A serine set between an aspartate and a leucine marks this site on an acyl carrier protein from Streptomyces, and in this family it is the attachment point for the phosphopantetheine arm.

The target sequence is: MSTRDRETRVSEKAIVESVAEIVEEVTGIPAGQVTPEKHLIEDLDIDSLALIEVAVAVGEKFKVELSDDELKELHTVGDVVERVRKATITA

The starting design, an 88-residue minibinder, is: SYARKEIEKAIRLYENSKSPKEYYKKVVNYFGPSFSRFEKVVEEYAKVSPRGRRALKIFRKFFKKDPKSKYFQLFLFALALALKKQFQ

Predicted starting complex, target first:
Amino acid sequence: MSTRDRETRVSEKAIVESVAEIVEEVTGIPAGQVTPEKHLIEDLDIDSLALIEVAVAVGEKFKVELSDDELKELHTVGDVVERVRKATITA
Amino acid sequence: SYARKEIEKAIRLYENSKSPKEYYKKVVNYFGPSFSRFEKVVEEYAKVSPRGRRALKIFRKFFKKDPKSKYFQLFLFALALALKKQFQ
Repeated sequence: MSTRDRETRVSEKAIVESVAEIVEEVTGIPAGQVTPEKHLIEDLDIDSLALIEVAVAVGEKFKVELSDDELKELHTVGDVVERVRKATITA
Repeated sequence: SYARKEIEKAIRLYENSKSPKEYYKKVVNYFGPSFSRFEKVVEEYAKVSPRGRRALKIFRKFFKKDPKSKYFQLFLFALALALKKQFQ
């Protein structure tokens, strides 16, 4: 396992935890239930307004701008985490 | 009541809009660019719903930071749908 792979996993875990806390704050769903494989709509019952609330909070915390088109591509918690990961690593 | 009429207007403007940008323009035109009248619509939603309370908090945050942002336009559009579901 390369050093880059190890750092990516550690960073991803921290991002997952932060995203899960944001989802809990917006929706009331316990953060422990908010895992990367969960579908935002089908599993977590996040509607359009809640999704925008989450996107705004994530964007503010991690200084990431999410476009309309990117919001449409976010299907799982893992998609949100990956978008954040790419933005923070590239910056 | 006056509050009810303003809520119904916010919903009707949404129903006549094809995009977040179009809705934003109509809201500014009818409710004013300061959003103070529109805020009262969101306050009424907050009185009857936990989702309304969260929406009001986010609305005020946008007003302080960047009321012309693309995210604010998307937020208003999604909020209008939520108002429609709550009050119709």

Beside that serine, Ser48, the target presents a nonpolar strip of Leu49, Ile52 and Val56, bordered by acidic residues. The binder meets it with helices 4 and 5. All structures and effects on binding described here come from computation, and none has been measured.

## Candidate 1: Tyr71→Leu

Binder Tyr71, on helix 5, rests against target Val56 and hydrogen-bonds to the backbone of target Leu66. Substituting leucine is predicted to stabilize the complex greatly, and this candidate becomes the baseline, the design on which further substitutions are made. The new side chain meets the target's own Leu71, suggesting that a compact nonpolar fit is worth more here than the hydrogen bond.

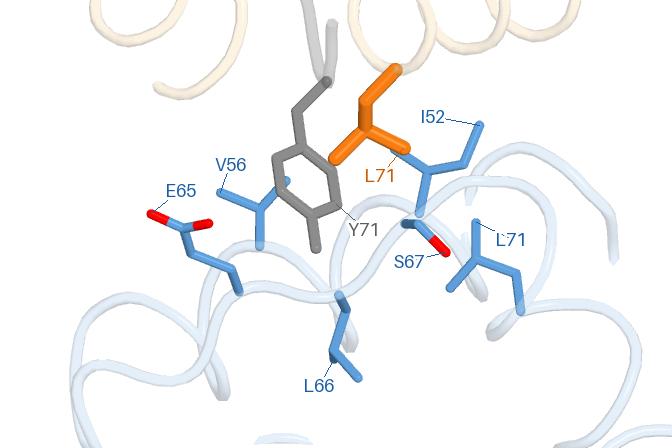
Tyr71→Leu, with the old side chain gray, the new one orange, and target residues including Val56, Leu66 and Leu71 blue. Only one of the repeated predictions is pictured each time, with dashes for its possible hydrogen bonds; the discussion ignores those that don't recur across predictions.

## Candidate 2: Arg54→Lys and Leu71→Ile

Arg54, on helix 4, forms a salt bridge with target Glu53 and both touches Val26 and hydrogen-bonds to its backbone; binder Leu71 touches target Leu71. Predicted affinity is much lower, so the baseline stands. Ile71 keeps the same partner, whereas Lys54 only hydrogen-bonds to the backbone of target Glu25. Losing arginine's broad guanidinium group is a plausible cause, though isoleucine may contribute.

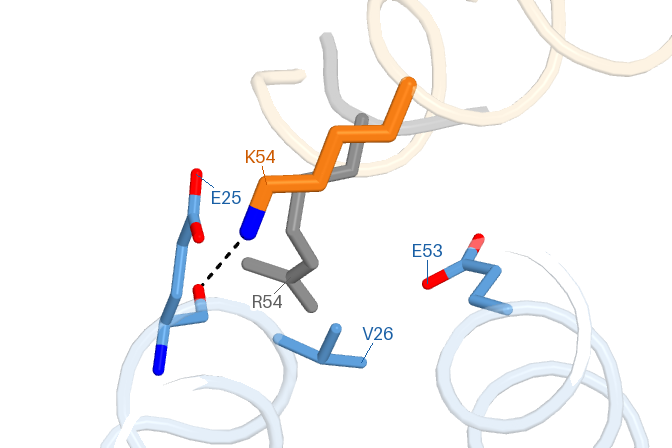
Arg54→Lys beside target Glu25, Val26 and Glu53.

## Candidate 3: Phe62→Asp and Leu79→Glu

Phe62 on helix 4 lies against target Val56, and Leu79 on helix 5 grazes target Leu49. The pair is predicted to destabilize the complex severely and is dropped. No reliable bound arrangement emerges, but carboxylates probably suit neither the nonpolar strip nor its acidic border.

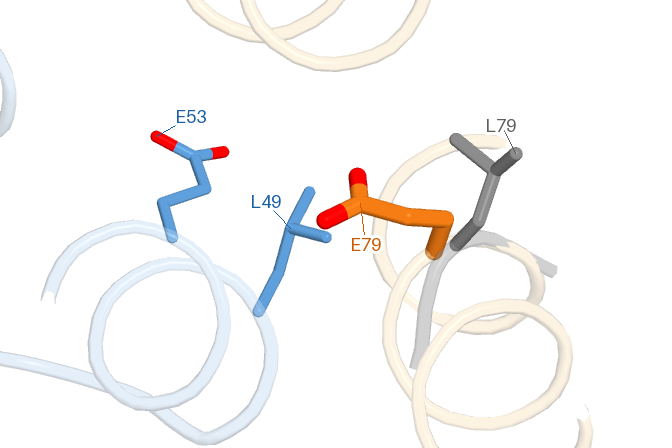
Leu79→Glu, superimposed on the baseline pose, near target Leu49 and Glu53.

## Candidate 4: Phe62→Leu and Leu74→Glu

Phe62 contacts target Val56, while Leu74 on helix 5 contacts target Ile52 and Asp68. Predicted affinity is higher, and both substitutions enter the baseline. Leu62 has no persistent partner and Glu74 sits near the like charge of Asp68, so the local contacts do not explain the gain. A new salt bridge from binder Lys65 to target Glu65 may contribute.

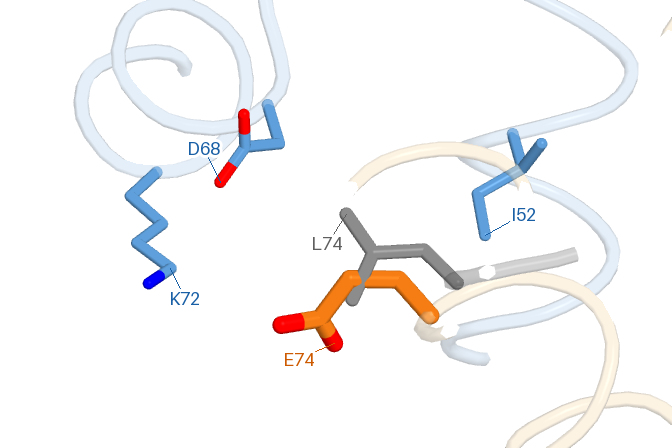
Leu74→Glu among target Ile52, Asp68 and Lys72.

## Candidate 5: Ile58→Tyr and Leu79→Glu

Ile58, on helix 4, sits against target Glu53 and Val56, and Leu79 brushes target Leu49. Predicted affinity falls sharply, and neither substitution is kept. The binder's placement becomes uncertain. Tyrosine may crowd the interface, but Glu79, shared with candidate 3, could equally be responsible.

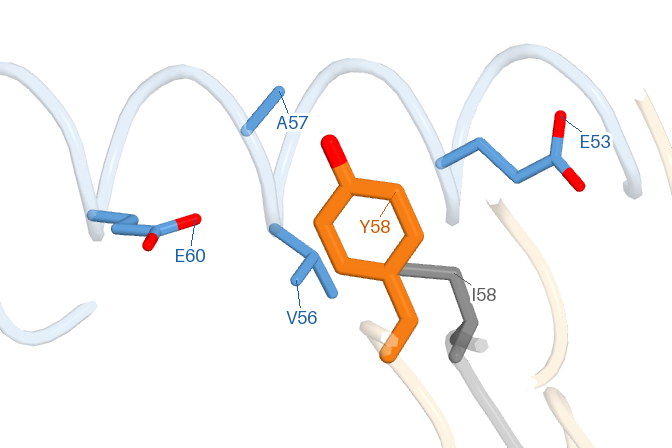
Ile58→Tyr with target Glu53, Val56, Ala57 and Glu60.

## Candidate 6: Arg51→Asn and Arg54→Tyr

On helix 4, Arg51 pairs with target Asp47 and leans on Leu49, while Arg54 engages target Glu53 and the Val26 backbone. Replacing both is predicted to destabilize the complex greatly, so the arginines stay. Asn51 only skims target Val26 and Glu53, and Tyr54 lies against these and Glu25. New contacts from binder Ala55, Leu62 and Leu79 apparently cannot repay the lost salt bridges.

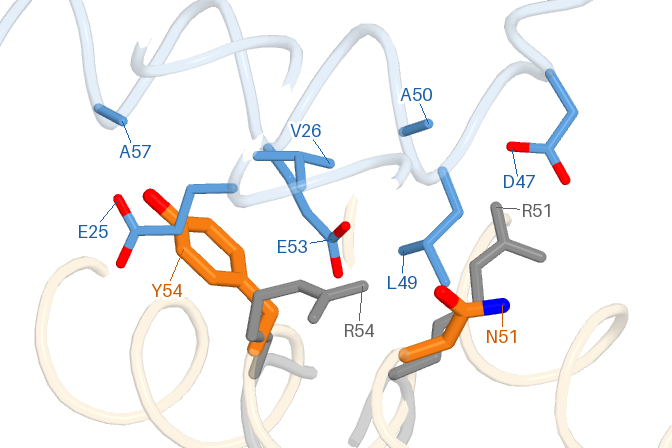
Arg51→Asn and Arg54→Tyr, with target residues including Val26, Asp47, Leu49 and Glu53.

## Candidate 7: Lys65→Asn and Ala78→Leu

Lys65 on helix 4 pairs with target Glu65, and Ala78 on helix 5 nestles against target Ser48 and Leu49. The candidate has much lower predicted affinity and is set aside. Asn65 loses the salt bridge, and Leu78 gains no new partner. The lost charge, the added bulk or both may be at fault.

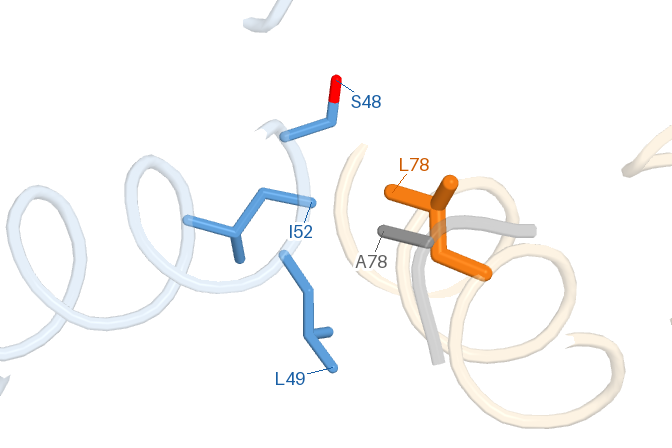
Ala78→Leu facing target Ser48, Leu49 and Ile52.

## Candidate 8: Glu74→Pro

Binder Glu74 lies close to target Asp68, another negative charge. Proline is predicted to destabilize the complex, and glutamate remains. Pro74 touches Asp68 and binder Leu62 reaches target Val56, but binder Lys65 loses its salt bridge and Lys70 no longer nestles against Asp68. Proline, lacking a backbone NH, may distort helix 5.

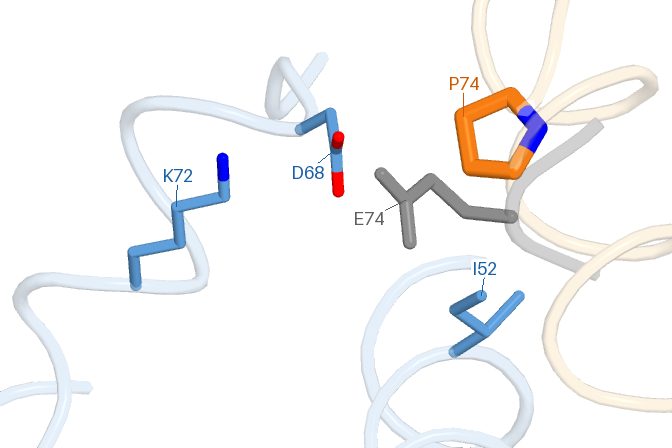
Glu74→Pro near target Ile52, Asp68 and Lys72.

## Candidate 9: Arg54→Asn and Ile58→Trp

Arg54 links target Glu53 and the Val26 backbone, and Ile58 covers target Glu53 and Val56. Predicted affinity is far lower, leaving the baseline in place. Asn54 hydrogen-bonds to Glu53 and Trp58 extends to target Ala57, but binder Arg51, Lys61 and Lys65 all lose contacts. The large indole may displace helix 4, compounding the loss of arginine's charge.

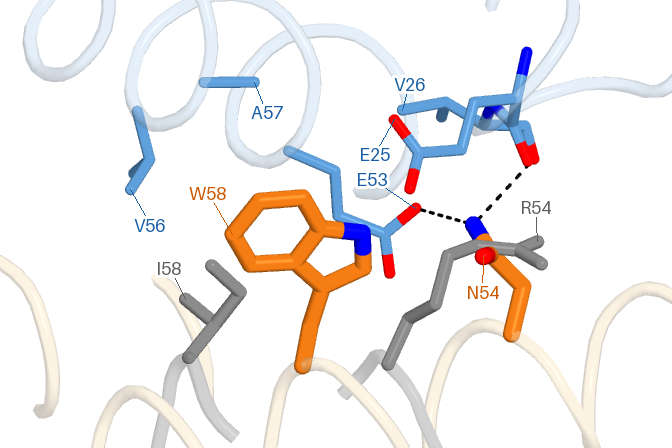
Arg54→Asn and Ile58→Trp, with target residues including Val26, Glu53, Val56 and Ala57.

## Candidate 10: Ala3→Ile

Ala3, on binder helix 1, has no lasting contact with the target. Predicted affinity is essentially unchanged, and alanine is retained. Isoleucine finds no partner either, as expected away from the interface.

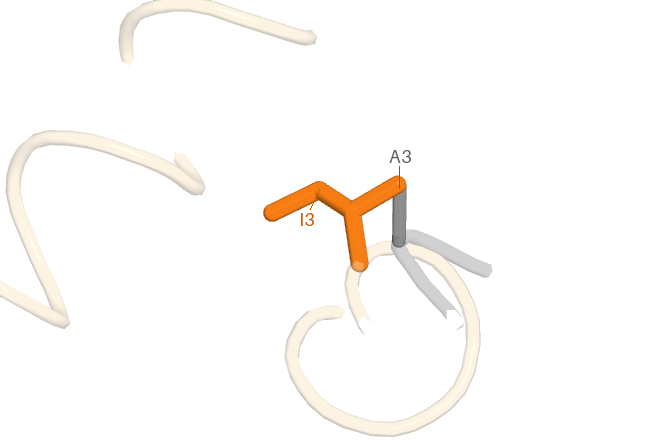
Ala3→Ile, with no target residue near enough to show.

## Candidate 11: Lys70→Asn and Glu74→Gln

On helix 5, Lys70 forms salt bridges with target Asp68 and Asp69, while Glu74 sits near Asp68. The modelled complex is about as stable as before, and the baseline holds. Asn70 still touches Asp68, and Gln74 makes only glancing contacts. Removing an attraction and a repulsion together may roughly cancel.

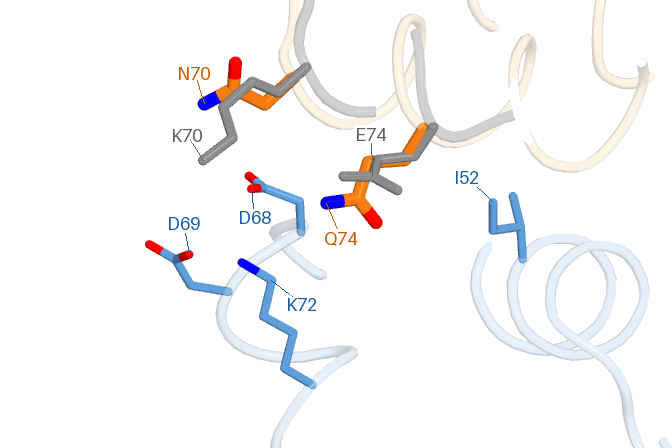
Lys70→Asn and Glu74→Gln beside target Ile52, Asp68, Asp69 and Lys72.

## Candidate 12: Arg51→Lys and Lys65→Leu

Arg51 contacts target Asp47 and Leu49, and Lys65 pairs with target Glu65. Together the substitutions are predicted to destabilize the complex, and they are discarded. Lys51 preserves arginine's contacts, whereas Leu65 has no steady partner, making the lost Glu65 salt bridge the likelier cause.

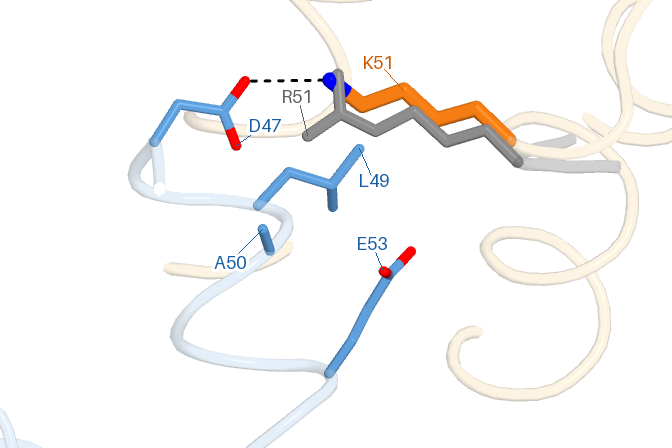
Arg51→Lys with target Asp47, Leu49, Ala50 and Glu53.

## Candidate 13: Ser19→Thr and Ile58→Leu

Ser19 lies in a binder loop with no regular target contact, while Ile58 touches target Glu53 and Val56. This pair is predicted to stabilize the complex and joins the baseline. Thr19 remains unengaged, but Leu58 adds target Ile52 to isoleucine's partners. Branching farther from the backbone probably improves the fit, although neither substitution is tested alone.

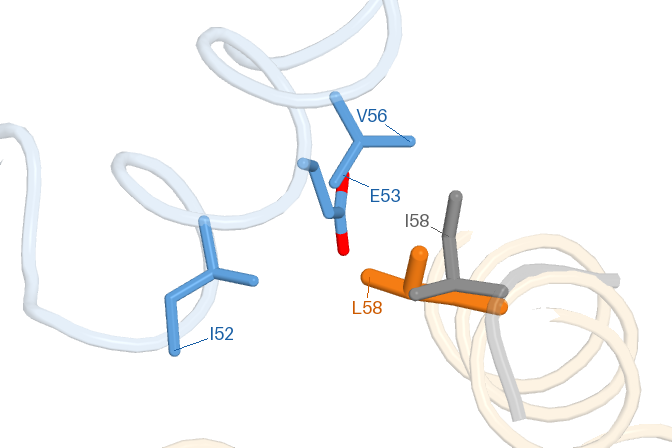
Ile58→Leu against target Ile52, Glu53 and Val56.

## Candidate 14: Phe75→Val

Phe75, on helix 5, covers target Leu49 and Ile52. With valine, predicted affinity is about the same, so phenylalanine stays. Val75 touches only Ile52, but binder Arg54 settles against target Glu53 and binder Lys85 pairs with target Asp47, perhaps compensating.

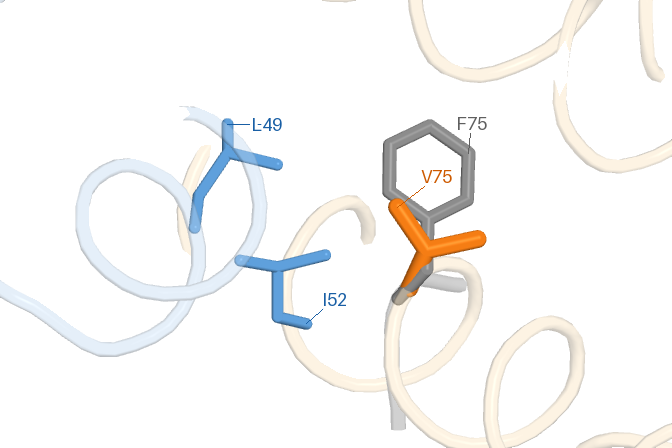
Phe75→Val opposite target Leu49 and Ile52.

## Candidate 15: Leu58→Lys and Lys65→Arg

Leu58 fits against target Ile52, Glu53 and Val56, and Lys65 bridges to target Glu65. A large destabilization is predicted, and the baseline is retained. The binder cannot be placed with confidence. Since Arg65 conserves its charge, burying Lys58 against nonpolar residues is the stronger suspect.

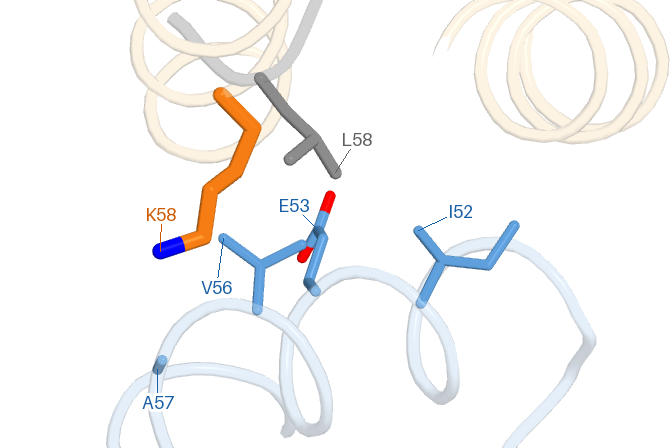
Leu58→Lys near target Ile52, Glu53, Val56 and Ala57.

## Candidate 16: Lys61→Leu

Lys61, on helix 4, lies along target Glu60 and forms a salt bridge with it. Leucine leaves predicted affinity about level and is not adopted. It still touches Glu60, while binder Lys65 takes over the salt bridge, which may explain the tolerance.

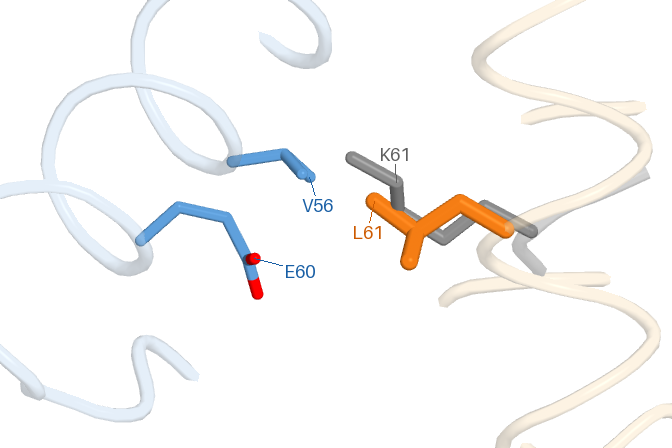
Lys61→Leu beside target Val56 and Glu60.

## Candidate 17: Leu58→Phe and Phe75→Arg

Between them, binder Leu58 and Phe75 cover target Leu49, Ile52, Glu53 and Val56. Predicted affinity is much lower, and both substitutions are rejected. Without a dependable pose the cause is uncertain: a ring may be too bulky at 58, and arginine may be too polar for the strip.

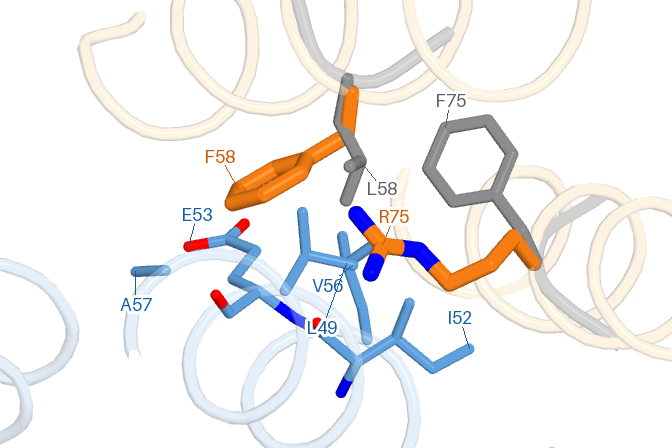
Leu58→Phe and Phe75→Arg, superimposed on the baseline pose, with target residues including Leu49, Ile52 and Val56.

## The resulting design

Candidate 13 is the best overall, with much higher predicted affinity than the start and a confidently modelled interface. It carries Ser19→Thr, Ile58→Leu, Phe62→Leu, Tyr71→Leu and Leu74→Glu.

Its sequence is: SYARKEIEKAIRLYENSKTPKEYYKKVVNYFGPSFSRFEKVVEEYAKVSPRGRRALKLFRKLFKKDPKSKLFQEFLFALALALKKQFQ

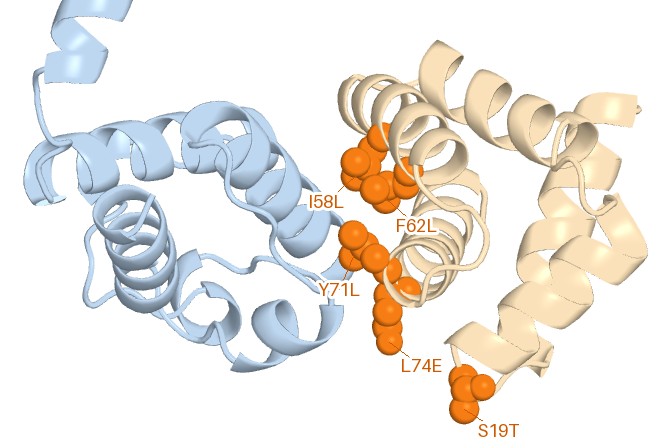
The final complex, with the target pale blue, the binder pale orange and side chains that differ from the start as orange spheres.

The predictions favor a binder that covers the target's Leu49, Ile52 and Val56 with nonpolar side chains of suitable size. Leucine at binder position 71 has the clearest support, and leucine appears best at 58. Position 75 accepts phenylalanine or valine, and alanine is the safer choice at 78, opposite target Ser48.

Around this core, the predictions favor positive charges: binder Arg51 for target Asp47, Arg54 for target Glu53 and the Val26 backbone, and Lys65 for target Glu65. The charge at binder position 61 appears dispensable. They disfavor proline at 74 and, on the evidence of paired substitutions only, replacing Arg54, neutralizing Lys65, placing rings or lysine at 58, arginine at 75, or acids at 62 and 79.